# Reading a nanobody interface with glutathione transferase

A histidine sits on a helix of glutathione transferase, with an arginine one turn before it and a glutamate one turn after. Hydrophobic side chains and a short strand complete the target site for the nanobody studied here.

Target sequence: MCLSFRIDMYTEGIIDLYELFMCVLVTPDKKDTRMALIKDRRQNYYFPVFEKVLKSHGQDYLAGNKLSRADIHLVELLYCVEEVDASLLAAFPLLQALKTKISNLPNVKTFL

Starting nanobody: EVQLVESGGGLVQAGGSLRLSCVASGISIRHRPLAWYRQPPGNERDWVATIGRHLIAYADSVKGRFTVSRDNAKNTLYLQMNSLEPEDTATYYCWDFLNNIWGQGTLVTVSS

Computed backbone of the complex, before any changes:
């Protein structure tokens, strides 16, 4: 599987989750229904998949040893996840480490 | 319907500056993750910069020369491009991460 295809595949999963979290942030009256969908997709597919990718190669970034746009979009998603409910990341220490690493890069500026 | 419309491209000499605009309609850009990409002639789209709810990030090739910003009152995303090089020649696109929607693009040509 070539690098460009992997990056696209990761980005599509990130967009899917981001849509759900942004809906919670901007439409709070549907929060309970959206949270159930988020927990199901987080637990069964996206967050465990990304955590396993990082664990399996042991390198710093989703696609390996080089930063890609998928990492940037993932970390933006992870900040939005924390804004909704920080406990959703508790089972994913590698995702938390990635968030910290990306946030400290010289070409990245964060707002908290 | 969400639309993104880029403008501000043109011909500029190396070392020059341009500011690109991406006007959004159908969405509010407030706190929304948006990105700039570029497609050099005959090549794939490359990530340039992201401005999200919690972070701003730049590709290494543009760090220190390009600045992404937004004006919520005008519902407009900007890309300020300084110290332009011939390698910056590309069609520039804004991208709405949440809806996975692209603008039509604006052409930037940097002459030596």
């Amino acid at each position: 599987m070539c690098l460009s295809f992997r990056i696209d595949m990761y980005t599509e999963g990130i967009i899917d989750l981001y849509e759900l979290f942004m809906c919670v942030l901007v439409t709070p009256d549907k929060k309970d229904t959206r949270m159930a969908l988020i927990k199901d997709r987080r637990q069964n597919y996206y967050f465990p998949v990304f955590e396993k990718v990082l664990k399996s190669h042991g390198q710093d970034y989703l696609a390996g040893n080089k930063l890609s746009r998928a990492d940037i979009h993932l970390v933006e998603l992870l900040y939005c996840v924390e804004e909704v409910d920080a406990s959703l990341l508790a089972a994913f220490p590698l995702l938390q480490a990635l968030k910290t690493k990306i946030s400290n890069l010289p070409n990245v500026k964060t707002f908290l | 319907e969400v639309q993104l419309v880029e403008s501000g491209g043109g011909l500029v000499q190396a070392g020059g500056s341009l500011r690109l605009s991406c006007v959004a309609s159908g969405i509010s850009i407030r706190h929304r993750p948006l990105a700039w990409y570029r497609q050099p002639p005959g090549n794939e789209r490359d990530w340039v910069a992201t401005i999200g709810r919690h972070l701003i990030a730049y590709a290494d090739s543009v760090k220190g020369r390009f600045t992404v910003s937004r004006d919520n009152a005008k519902n407009t995303l900007y890309l300020q491009m300084n110290s332009l090089e011939p390698e910056d020649t590309a069609t520039y696109y804004c991208w709405d991460f949440l809806n996975n929607i692209w603008g039509q693009g604006t052409l930037v040509t940097v002459s030596s």

All structures and outcomes are computed, not measured, and reflect how a model rates the interface. Residues are numbered sequentially along each chain, not by an antibody scheme. Each variant mutates the incumbent, the best design so far, and replaces it only if predicted binding improves.

## CDR2 and neighbouring CDR1

What does H54->I do in CDR2? The binder's histidine touches target Y79 and C80 and hydrogen-bonds to E83, while its backbone bonds to E76 and F111.

Prediction: The modelled interaction gets weaker. Isoleucine keeps the backbone bonds and Y79 and reaches target L112, but loses C80 and E83. The missing E83 bond is a plausible cause.

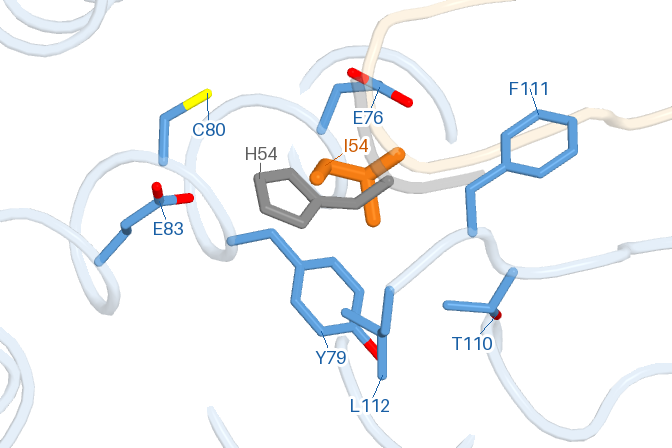
H54->I beside target E76, Y79, C80, E83 and F111, with the old side chain gray, the new one orange and target residues blue. Each close-up shows one of several predicted models, with close polar atoms joined by dashes; the discussion ignores those that don't recur across predictions.

Binder I56 pairs its backbone with target K109 and leans against F111. How does I56->E fare?

Prediction: Predicted affinity is about the same. Glutamate preserves these contacts and also lies against K109, without a salt bridge. The backbone may matter most here.

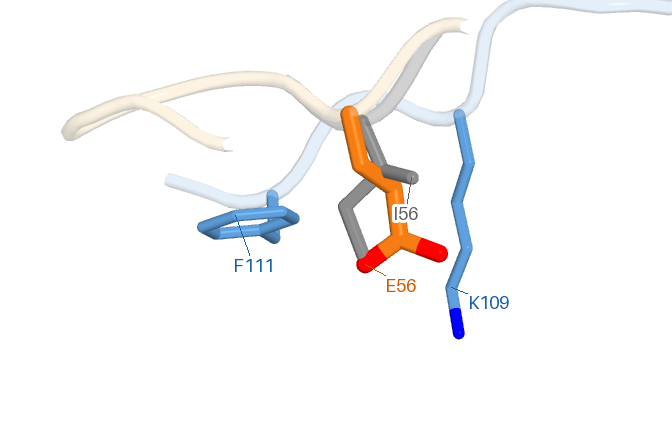
I56->E with target K109 and F111.

In CDR1, A35 has no lasting contact with the target. What follows from A35->N?

Prediction: This variant is more likely to bind, by the model, and becomes the incumbent. Asparagine hydrogen-bonds to target H73, which alanine's methyl group cannot do. Binder Y37 and H54 also gain bonds to target R69 and E76, respectively, so the benefit may be partly indirect.

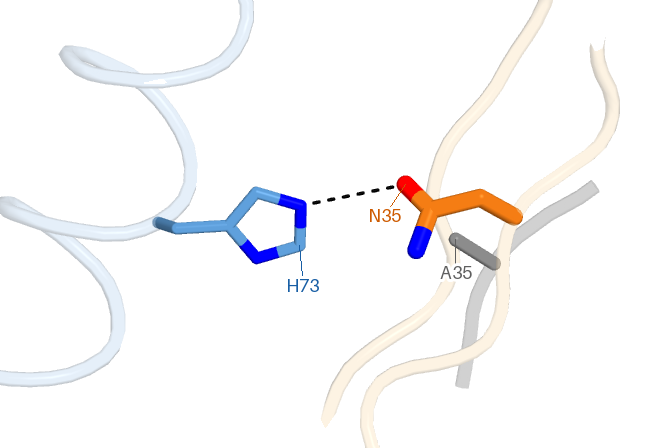
A35->N with target H73.

What about Y58->I, at a CDR2 residue whose backbone hydrogen-bonds to target N107?

Prediction: Modelled binding holds roughly level. The same bonds persist, suggesting that the ring contributes little.

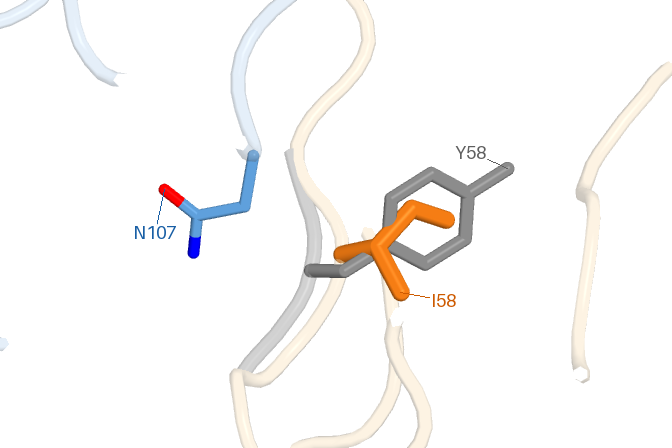
Y58->I beside target N107.

G52 in CDR2 only grazes target E76. What happens with G52->I?

Prediction: Predicted affinity decreases sharply. Isoleucine presses against E76, while binder R53 loses its backbone bond to that residue and binder Y37 its bond to target R69. A branched side chain probably distorts a loop that glycine lets sit close.

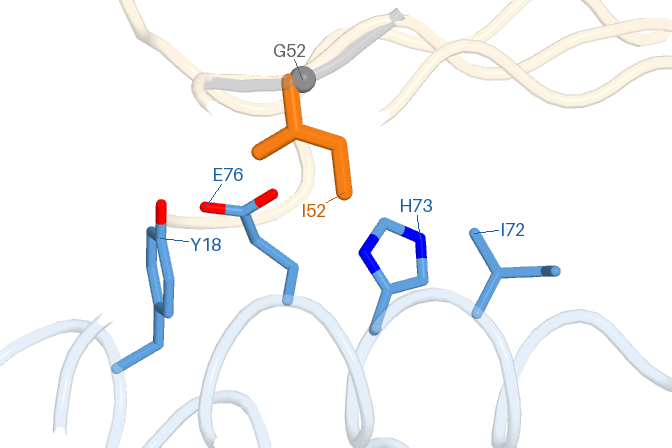
G52->I among target Y18, I72, H73 and E76.

How does I56->T affect the CDR2 position that pairs with target K109 and touches F111?

Prediction: The modelled interaction changes little. Threonine gives up F111 but retains the backbone pairing, which again appears to be this position's main job.

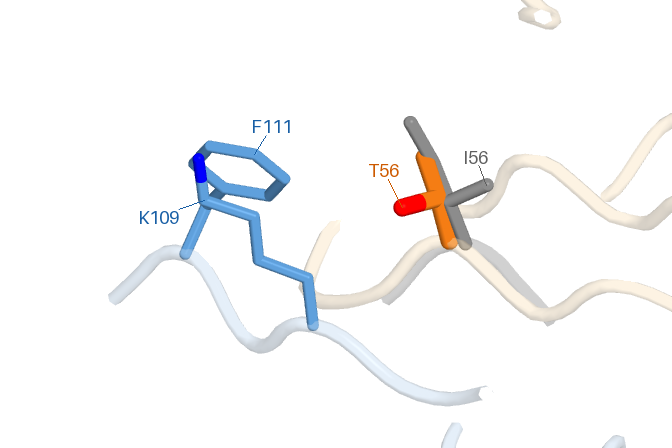
I56->T with target K109 and F111.

## The target's helices and adjoining loops

F97 in CDR3 rests against target T11, I14, I15, Y18 and H73. What comes of F97->I?

Prediction: By the model, binding is about as likely as before. Isoleucine keeps I15, Y18 and H73, and binder Y37 replaces N35 as a hydrogen-bond partner for H73. The ring's longer reach seems dispensable.

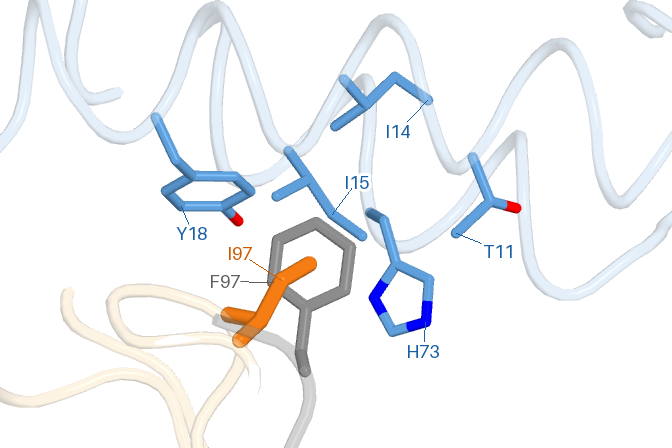
F97->I among target T11, I14, I15, Y18 and H73.

Binder H54 now hydrogen-bonds to target E76 and E83 and touches Y79 and C80. Where does H54->R lead?

Prediction: Predicted binding stays much the same. Arginine keeps the backbone bonds and Y79 and forms a salt bridge with E83. That may offset losing C80 and the side-chain bond to E76.

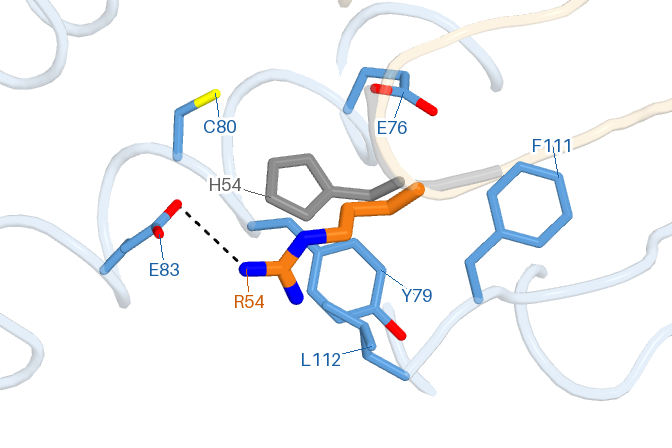
H54->R with target E76, Y79, C80, E83 and F111.

A59 in CDR2 just brushes target N107. What is the effect of A59->H?

Prediction: There is little change in predicted affinity. Histidine also stays at the fringe of N107, so this side chain probably lies mostly outside the interface.

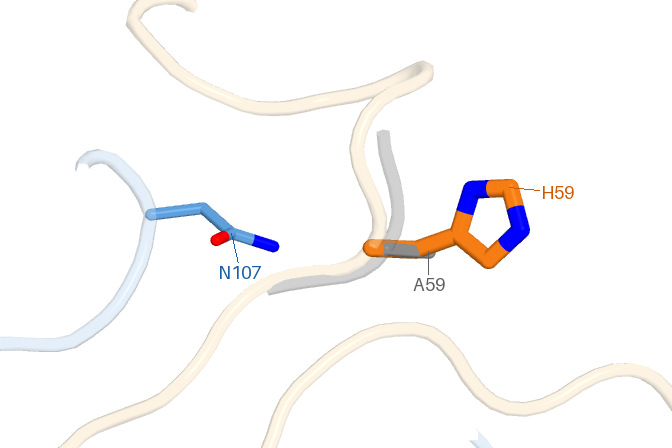
A59->H near target N107.

Nearby, binder A57 sits against target I72. How does A57->Q turn out?

Prediction: The variant is far less likely to bind, by the model. No reliable bound arrangement emerges, so contacts cannot explain the result, though glutamine may simply be too large.

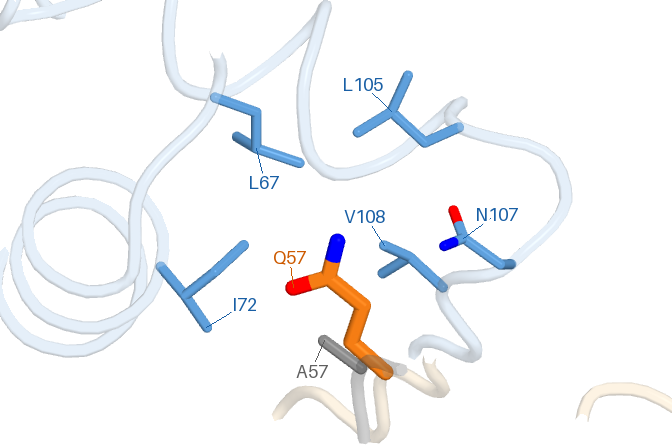
A57->Q with target L67, I72, L105, N107 and V108.

What does F97->W do where the binder's phenylalanine meets target T11, I14, I15, Y18 and H73?

Prediction: Predicted binding is weaker. Tryptophan touches the same residues, but binder N35 loses its bond to H73 and binder Y37 lets go of target R69. The larger ring may displace its neighbours.

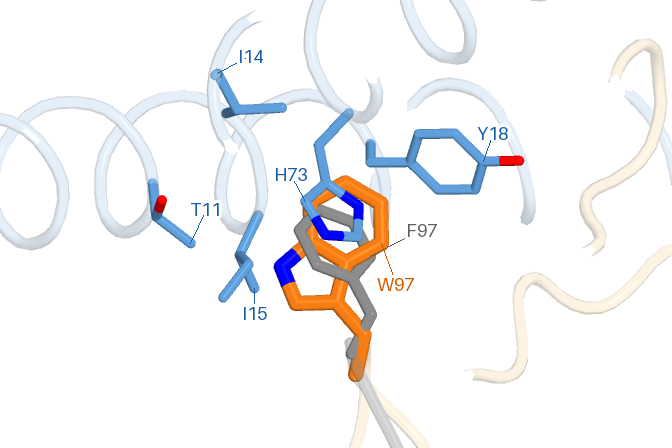
F97->W among target T11, I14, I15, Y18 and H73.

And F97->D, which replaces the same ring against H73 and the largely hydrophobic target patch from T11 to Y18?

Prediction: Predicted affinity increases, and D97 joins N35 in the incumbent. Aspartate leaves the patch, forms a salt bridge with target R69 and hydrogen-bonds to H73, while N35 loses its own H73 bond. Matching the target's charge and polarity apparently outweighs the lost hydrophobic contact.

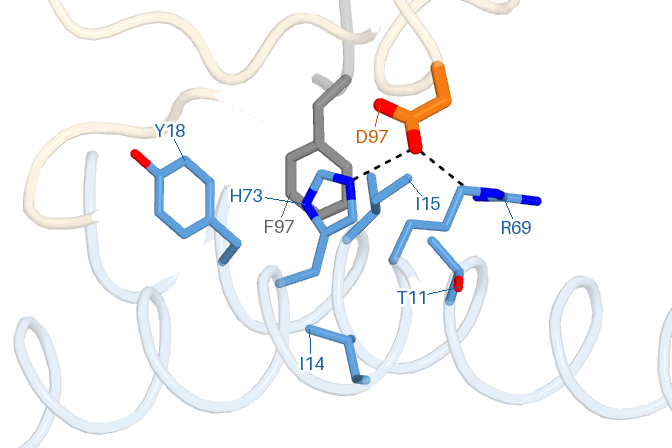
F97->D with target T11, I14, I15, Y18, R69 and H73.

## The CDR2 strand and CDR3

Binder Y58 now lies against target N107 as well as bonding to it through the backbone. What does Y58->L bring?

Prediction: The modelled interaction is about as strong as the incumbent's. Leucine, like isoleucine, preserves the backbone bonds, which seem to be what counts.

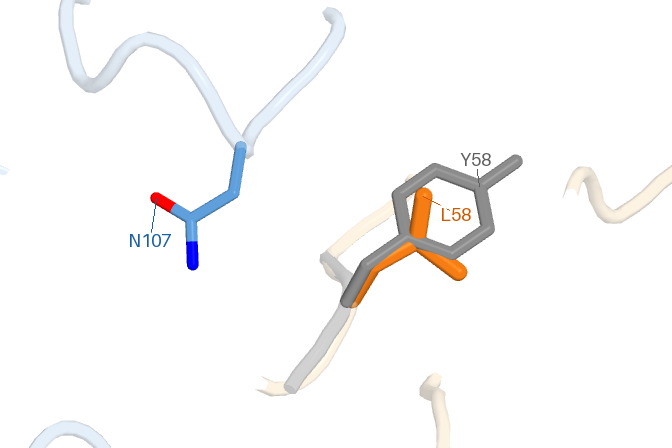
Y58->L beside target N107.

How does A57->L fare where the binder's methyl group meets target I72?

Prediction: Predicted binding is much weaker. Leucine touches target L67, I72, N107 and V108, while framework W47 loses its contact with L67. Together with the glutamine variant, this suggests a tight space where extra contacts mean crowding.

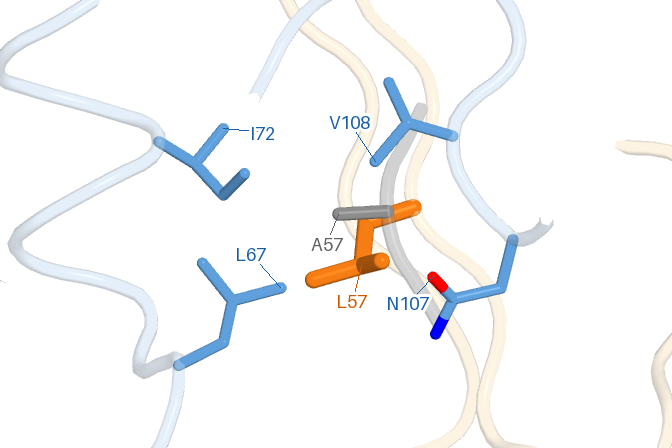
A57->L among target L67, I72, N107 and V108.

In this incumbent, H54 hydrogen-bonds to target E76 and touches Y79 and L112. What does H54->I do here?

Prediction: The modelled interaction gets stronger, and I54 is carried forward. Isoleucine fits against E76 and Y79 and keeps the backbone bonds to E76 and F111. Histidine has no E83 or C80 contact in this background, so replacing it probably costs less than before. The contacts do not explain the gain itself.

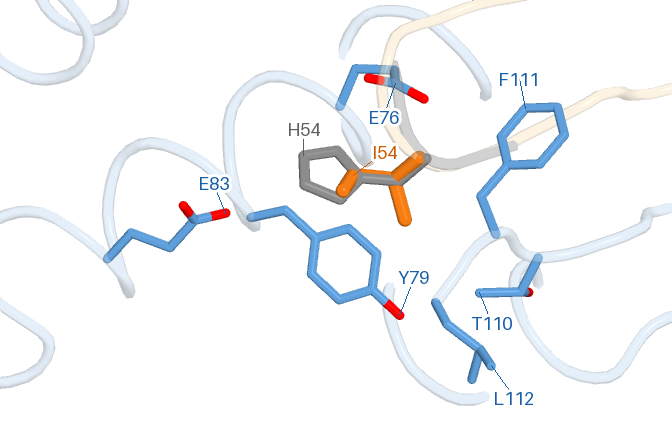
H54->I with target E76, Y79, E83, F111 and L112.

Binder D97 makes a salt bridge with target R69 and a hydrogen bond to H73. What results from D97->L?

Prediction: Predicted affinity decreases steeply, so aspartate stays. Leucine touches target I15 and H73 but can make neither polar interaction, the likely reason for the drop.

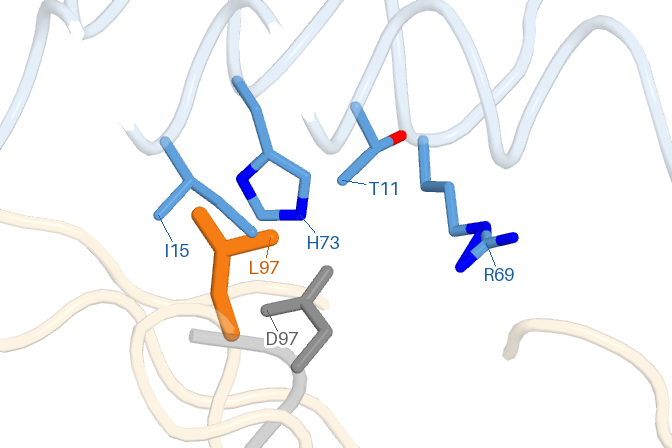
D97->L with target T11, I15, R69 and H73.

## The whole interface

The best design carries A35->N, F97->D and H54->I, and its predicted binding is far stronger than the starting nanobody's.

Final nanobody: EVQLVESGGGLVQAGGSLRLSCVASGISIRHRPLNWYRQPPGNERDWVATIGRILIAYADSVKGRFTVSRDNAKNTLYLQMNSLEPEDTATYYCWDDLNNIWGQGTLVTVSS

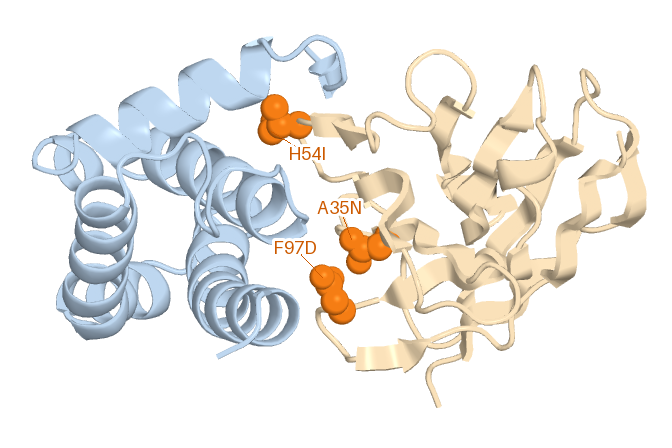
The final complex, with the target pale blue, the binder pale orange and side chains that differ from the start as orange spheres.

The predictions favor a CDR2 whose backbone hydrogen-bonds along the target: binder positions 53 to 55 with E76, 54 with F111, 56 with K109 and 58 with N107. Binder R53 adds a salt bridge to target E83 and L55 adds hydrophobic contact, though neither is tested by mutation. Positions 56, 58 and 59 tolerate the replacements tried.

Facing target R69 and H73, the model prefers aspartate at binder position 97 to a hydrophobic residue. It also favors asparagine over alanine at 35, a comparison made only before D97 arrives. At 54, it prefers histidine or arginine while that side chain reaches target E83, and isoleucine over histidine once D97 is present.

The predictions argue against added bulk at binder G52 and A57, and against tryptophan or leucine at 97. They favor keeping small residues where the chains come close and giving target R69 and H73 complementary polar partners.